# Side-chain swaps in a minibinder for a DUF3887 protein

Our target is a DUF3887 domain-containing protein from Cyanophyceae, possibly just one domain of it.

Target sequence: MGLASVGLFNLMPLAPAYAQTETQTNLRPAVQTEGDRLLLLSLLESTLIAVNNANLTGNYSVLKELASPTFQARFSLTNLADVFAPMRRRDSNIAVITQLEPVFSEQPTLDEQGILRMRGAFPTNPNTVFNLAYEQINGRYRLIALYVDVSPEEQ

Starting minibinder: MSFLEKLKKKGINIEKLMEFYKAYIENGKVDFKELAEELGMTEEEARDLFNRFANHQMAEDED

Structure prediction before any mutation:
Amino acid sequence: MGLASVGLFNLMPLAPAYAQTETQTNLRPAVQTEGDRLLLLSLLESTLIAVNNANLTGNYSVLKELASPTFQARFSLTNLADVFAPMRRRDSNIAVITQLEPVFSEQPTLDEQGILRMRGAFPTNPNTVFNLAYEQINGRYRLIALYVDVSPEEQ
Amino acid sequence: MSFLEKLKKKGINIEKLMEFYKAYIENGKVDFKELAEELGMTEEEARDLFNRFANHQMAEDED
């Protein structure tokens, strides 16, 4: 009498037949532990503060140097300054986000290439909206996509 | 409603705006008088719109 293979059925994880299309990425939650959450919040806030400091000083060199080589190759210091000119003209200062919790519009995700995406807002008045993506280079997250604004009409 | 959808509802010519943006990325300049005429707005409005459009483009994957 052979052994029942009930344990094999119960121990076989559902390994779904995994199909990816060019229009869809395999996304995973980026936050699985409290350590993940603290890391991502630190990264998010440091990025927004780097933007704020660049706006306050007119110096976008540090912000650009924090970005990935891909981002740096695509966008000049002039491009960064022009993008944030509306925030400077409105005299926007977003430093208060360090005292607030973000509200994510979707959970932070990692794709199969390790690209981290964070979208949401801090509840400032008006809201500080962010849409950020990072690639990982030598164990550090480097910006590859950057949207930050304090206008409700932008989002 | 996304930023682009809001622009479409206002009747903004997105294709023209993208044309100016691509030229800006390549050449570093925008003729805001011409952009304003193409979009039917003031130069101040065109500049503000263009800057906000460029902000959104930095968050898009440029494939």

Nothing here is measured: every structure and every effect on binding is a model's prediction.

## Tyr21Ile

We begin with Tyr21Ile, a large predicted loss. In the parent sequence, our best design at any given point, Tyr21 sits on helix 2 and only grazes target Phe75. With isoleucine, the model cannot place the binder reliably. So faint a contact hardly explains that; perhaps the ring supports the binder's own fold.

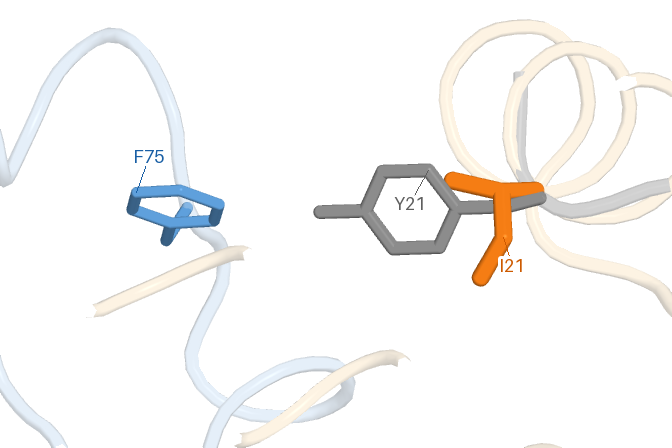
Tyr21Ile beside target Phe75, with the old side chain in gray, the new one in orange and target residues in blue. Dashes in these pictures mark polar contacts in a single prediction; some don't hold up in repeat predictions, and the text doesn't count them.

## Arg52Phe

The calculation strongly disfavors Arg52Phe. Arg52, on the binder's helix 4, forms a salt bridge with target Glu154. Phenylalanine offers that carboxylate neither a charge nor a hydrogen bond, and no dependable complex emerges.

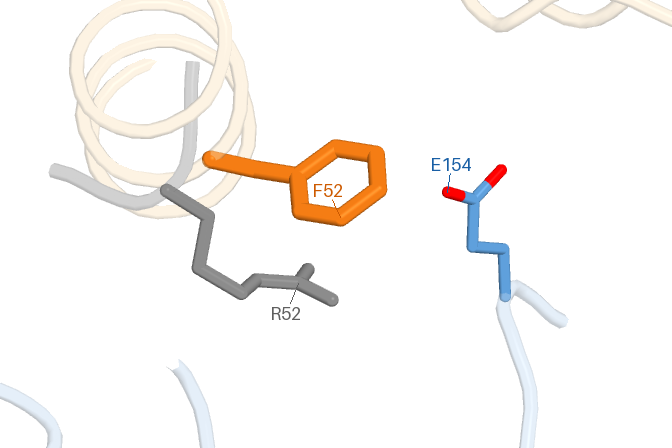
Arg52Phe with target Glu154.

## Tyr24Phe/Ala59Leu

Together, Tyr24Phe/Ala59Leu are expected to hurt badly. Binder Tyr24, on helix 2, lies against target Asn79 and Asp82 and hydrogen-bonds to both. Binder Ala59, on helix 4, nestles against target Asn131 and Tyr147 while its backbone bonds to target Arg117. We remove a hydroxyl at one site and add bulk at the other, and either could be why the docking becomes uncertain.

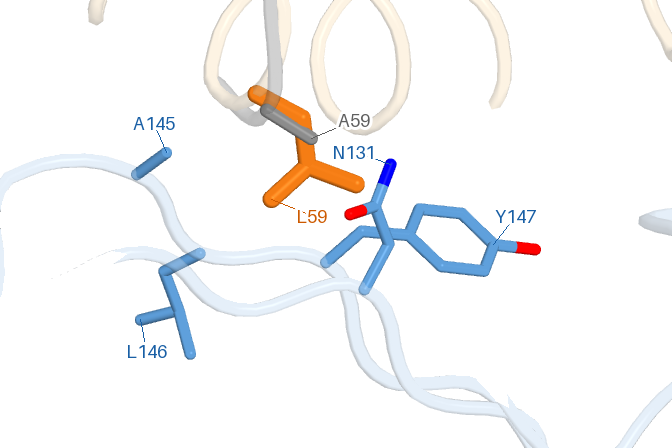
Ala59Leu among target Asn131, Ala145, Leu146 and Tyr147.

## Arg52Gln

With Arg52Gln, predicted binding is weaker. The salt bridge to target Glu154 gives way to a glancing contact with target Glu153, and binder Asn51 loses its hydrogen bond to target Arg89. Glutamine is polar but neutral, so the charge seems to matter.

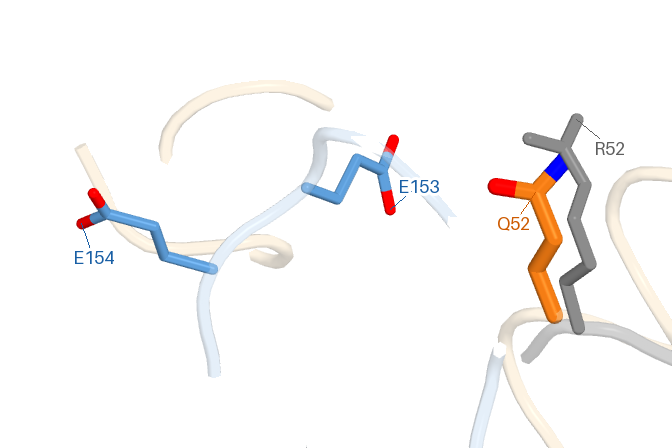
Arg52Gln near target Glu153 and Glu154.

## His56Arg/Glu62Leu

The pair His56Arg/Glu62Leu gives a predicted loss. On helix 4, the new arginine keeps histidine's contact with target Tyr147 and adds a hydrogen bond to it. In the binder's terminal loop, position 62 trades a salt bridge with target Arg74 for nonpolar contact with target Ile144 and Ala145. Binder Asn51 again lets go of target Arg89. The new contacts apparently fall short, but we cannot single out either swap.

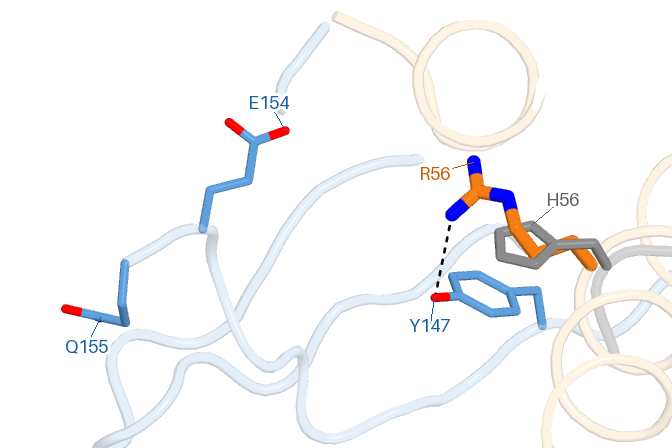
His56Arg with target Tyr147, Glu154 and Gln155.

## Tyr21Phe/Met58Tyr

The modelled interaction gets much weaker with Tyr21Phe/Met58Tyr, and the binder's placement is unresolved. Binder Met58, on helix 4, normally lies among target Phe75, Leu80 and Val83, and its backbone bonds to that of target Leu146. A rigid, polar-tipped ring may fit this greasy patch poorly, although binder Tyr21 loses its hydroxyl at the same time.

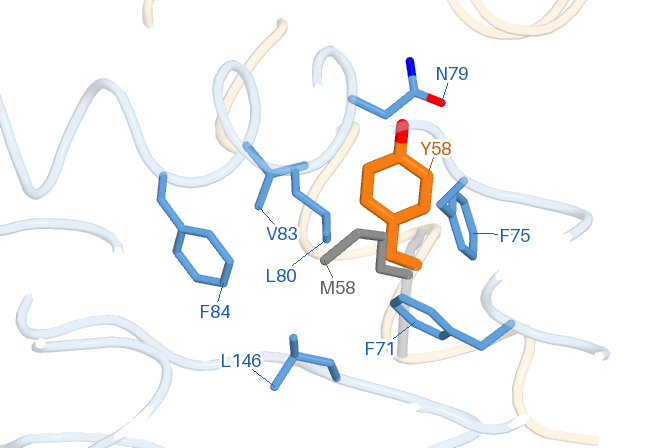
Met58Tyr among target residues including Phe75, Leu80, Val83 and Leu146.

## Glu62Thr

Glu62Thr is expected to hurt. The salt bridge to target Arg74 disappears, and threonine merely brushes target Arg74, Arg117, Ile144 and Ala145. It seems too short to offer much in exchange. Binder Arg52 also ends up near target Arg90, bringing two positive charges together.

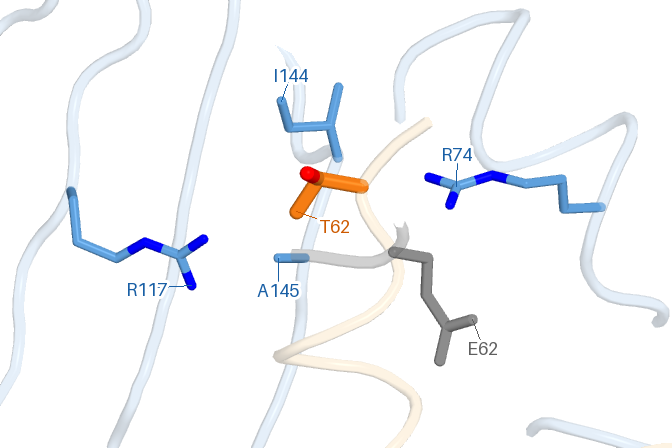
Glu62Thr with target Arg74, Arg117, Ile144 and Ala145.

## His56Val/Met58Val

For His56Val/Met58Val, the predicted loss is large, with no trustworthy docking. Valine has less reach than the histidine that meets target Tyr147 or the methionine in the nonpolar patch. It also branches close to the backbone, which helices tolerate poorly. Either swap, or both, could be responsible.

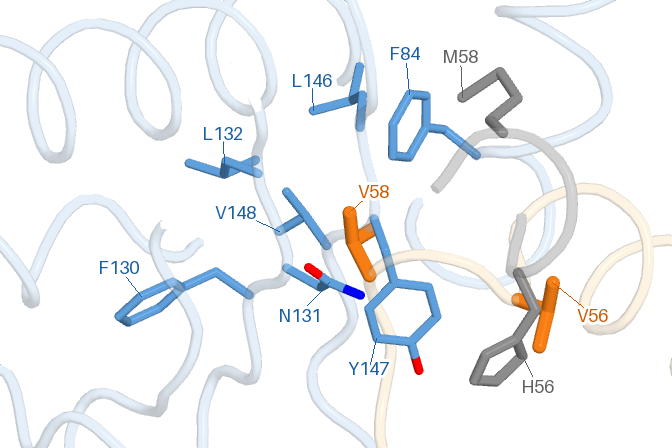
His56Val/Met58Val with target residues including Phe84, Leu146, Tyr147 and Val148.

## Arg52Met

Arg52Met makes predicted binding far weaker. Methionine finds no lasting partner in place of target Glu154, and binder Asn51 loses its hydrogen bonds to target Asp82 and Arg89. Now compare the replacements: both nonpolar ones cost more than glutamine. This position seems to want polarity, ideally a positive charge.

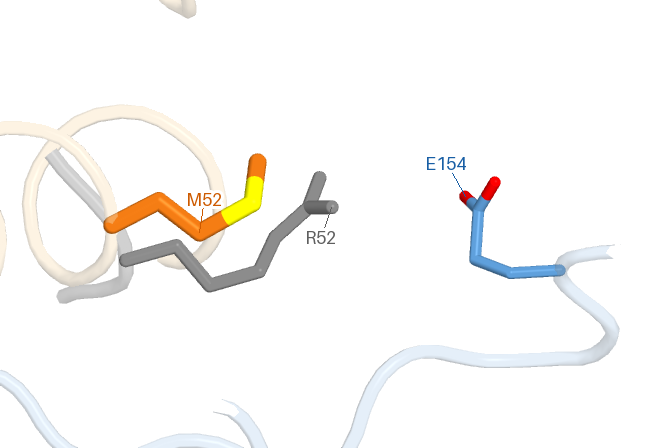
Arg52Met with target Glu154.

## Asp48Tyr

The calculation disfavors Asp48Tyr. Binder Asp48, on helix 4, forms a salt bridge with target Arg89, whereas tyrosine only skims target Arg89 and Arg90. Hydrogen bonds from binder Lys6 to target Glu153 and from binder Asn51 to target Arg89 also go. An acid plausibly suits these arginines better.

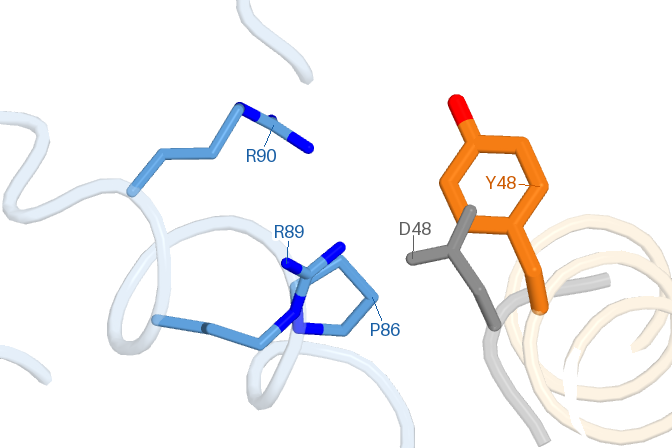
Asp48Tyr near target Pro86, Arg89 and Arg90.

## Asn51Leu

Asn51Leu brings a predicted gain. On helix 4, the asparagine touches target Pro86 and hydrogen-bonds to target Arg89 and the backbone of target Asp82. Leucine gives up both bonds and rests against Asp82 and Pro86. A nonpolar, helix-friendly side chain may simply suit the proline's ring better.

The neighbors shift too. Binder Glu44 takes over from Asp48 as the partner of target Arg89, while binder Arg52 reaches target Pro86 and binder Lys6 leans on target Glu153. Binder Met58 loses touch with target Leu80 and its backbone bond to target Leu146. We carry Leu51 forward in the parent sequence.

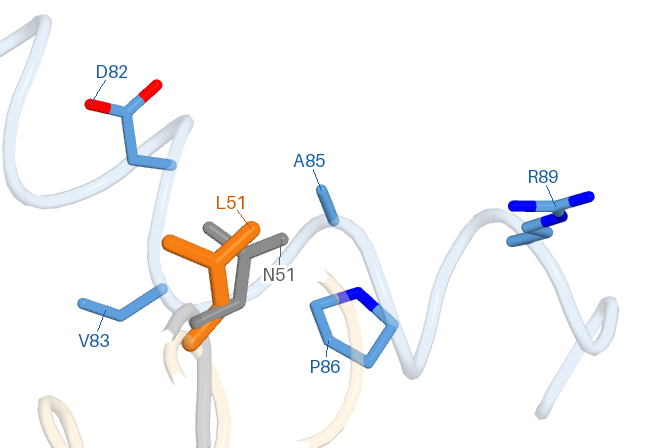
Asn51Leu with target Asp82, Val83, Ala85, Pro86 and Arg89.

## Ala59Met

On this new parent sequence, Ala59Met is strongly disfavored by the calculation. Methionine still contacts target Asn131 and Tyr147, but the backbone hydrogen bond to target Arg117 is gone. Binder Met58 recovers its lost contacts and adds target Phe71, while the contacts just gained by binder Lys6, Glu44 and Arg52 vanish. The extra bulk probably shifts how the helix sits.

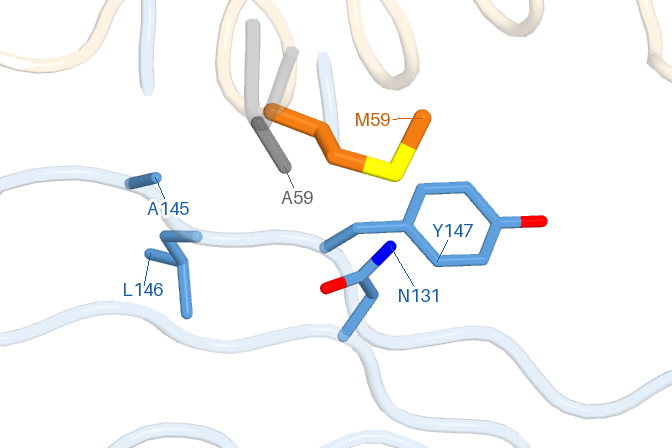
Ala59Met among target Asn131, Ala145, Leu146 and Tyr147.

## Asn55Val

Asn55Val is a large predicted loss. Binder Asn55, on helix 4, fits against target Val83, Phe84 and Tyr147 and hydrogen-bonds to the backbone of target Leu146 and Val148. Valine's side chain cannot make those bonds, which likely explains why the model finds no secure arrangement. Unlike position 51, this site appears to need its amide.

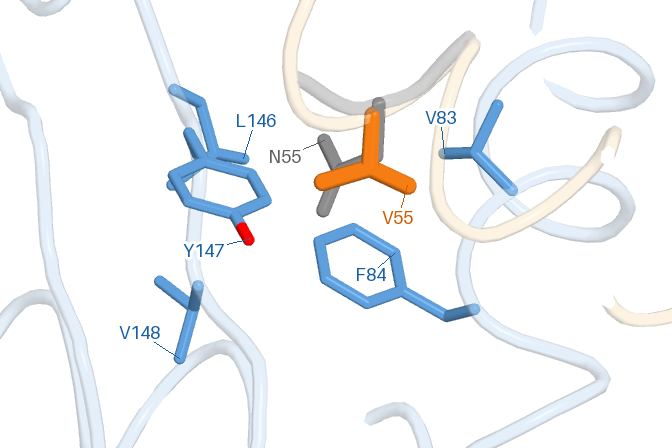
Asn55Val with target Val83, Phe84, Leu146, Tyr147 and Val148.

## Asp48Tyr with Leu51 present

When Asp48Tyr returns, the modelled interaction gets far weaker. In this parent sequence, binder Asp48 touches target Pro86 and pairs with target Arg90. With tyrosine, the docking is no longer reliable. The aspartate has changed partners, yet its charge seems useful in both settings.

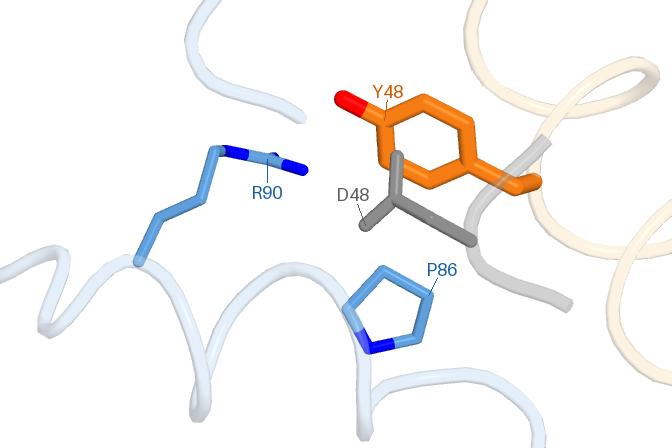
Asp48Tyr near target Pro86 and Arg90.

## Ala59Glu

Ala59Glu is expected to hurt severely, and it leaves the complex poorly defined. We are putting a longer, charged side chain where a methyl group meets target Asn131 and Tyr147. Since neutral methionine also fares badly, limited room is the simplest inference.

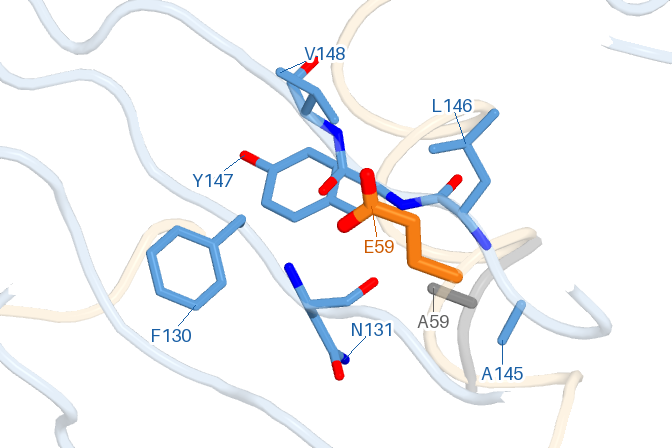
Ala59Glu among target residues including Asn131, Leu146 and Tyr147.

## Ile25Met/Glu62Phe

With Ile25Met/Glu62Phe, predicted binding is stronger. On helix 2, methionine keeps isoleucine's contact with target Phe75. Binder Glu62 has no persistent partner in this parent sequence, so there is little to lose when phenylalanine settles against target Ile144 and Ala145. Binder Arg52 also picks up target Pro152.

Covering that nonpolar surface is a plausible source of the gain. But leucine reaches the same residues in an earlier, disfavored pair, and neither of these swaps is tried alone, so the credit stays shared. Both join the parent sequence.

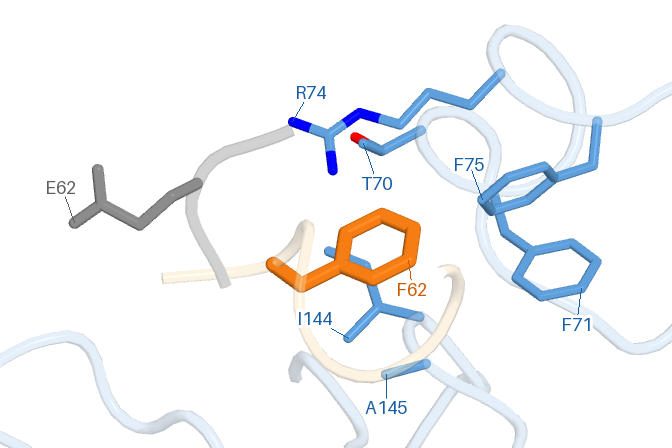
Glu62Phe with target residues including Arg74, Phe75, Ile144 and Ala145.

## Lys6Gln

Lys6Gln leaves predicted binding essentially unchanged. On helix 1, lysine hydrogen-bonds to target Ser151, whereas glutamine lies against target Glu153 and bonds to its backbone. Binder Arg52 loses target Pro152. One polar contact seems to substitute for another, and we keep lysine.

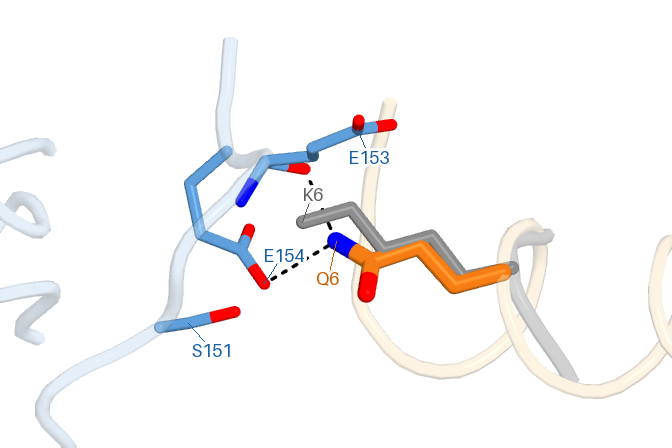
Lys6Gln near target Ser151, Glu153 and Glu154.

## His56Phe

The calculation is about neutral on His56Phe. Either ring rests against target Tyr147, which may be all this position needs. Binder Asn55 loses contact with target Phe84 and its bond to target Leu146, and binder Asp61 loses a backbone bond to target Arg74, without evident net cost. Histidine stays.

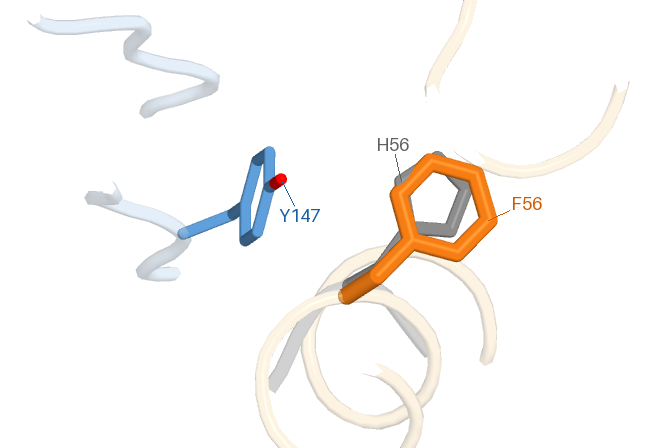
His56Phe against target Tyr147.

## Leu51Val/Ala59Pro

Leu51Val/Ala59Pro produces a large predicted loss, with no convincing placement of the binder. Valine shortens the side chain that covers target Asp82 and Pro86. Proline tends to disrupt helices, and here it replaces the alanine that meets target Tyr147 and Arg117. We cannot separate the two effects.

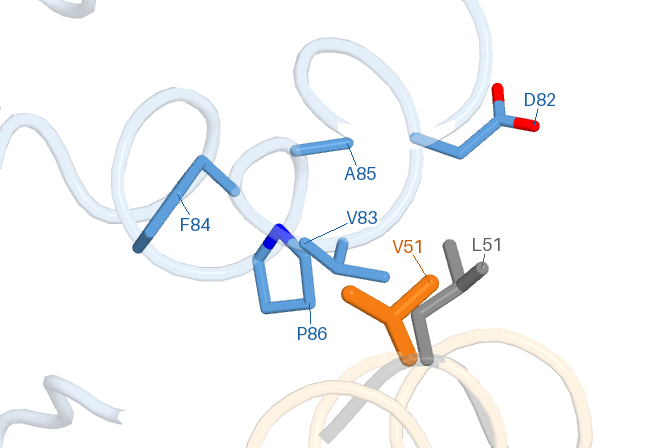
Leu51Val with target Asp82, Val83, Phe84, Ala85 and Pro86.

## What the target asks of a binder

The best design overall carries Ile25Met/Asn51Leu/Glu62Phe. Its modelled interface is confident, and its predicted binding is much stronger than at the start.

Final minibinder: MSFLEKLKKKGINIEKLMEFYKAYMENGKVDFKELAEELGMTEEEARDLFLRFANHQMAEDFD

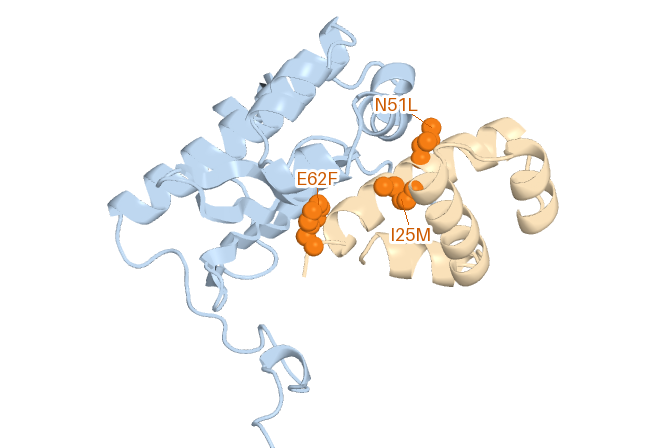
The whole final complex, with the target in pale blue, the binder in pale orange and the side chains that differ from the start as orange spheres.

Binder helix 4 carries most of the interface. The predictions favor leucine at 51 against target Pro86, asparagine at 55 for the backbone of target Leu146 and Val148, and a small alanine at 59 beside target Tyr147. At 56, histidine and phenylalanine serve about equally. Met58 covers target Phe75 and Val83, though it is only ever changed alongside another residue.

Around this core, the predictions favor keeping the charges. Binder Asp48 pairs with target Arg90, and binder Arg52 now pairs with target Asp149, despite lying near Arg90. Binder Glu44 meets target Arg89, but is never swapped. Toward the edges, binder Tyr24 bonds to target Asn79 and Asp82, and position 6 accepts lysine or glutamine. Binder Met25 and Phe62 are favored as a pair, against target Phe75 and the Ile144–Ala145 patch respectively.

The calculations argue against enlarging binder Ala59, removing the charge at 48 or 52, or replacing Asn55 with valine. They also disfavor isoleucine at 21, a reminder that a residue can matter while making almost no contact with the target.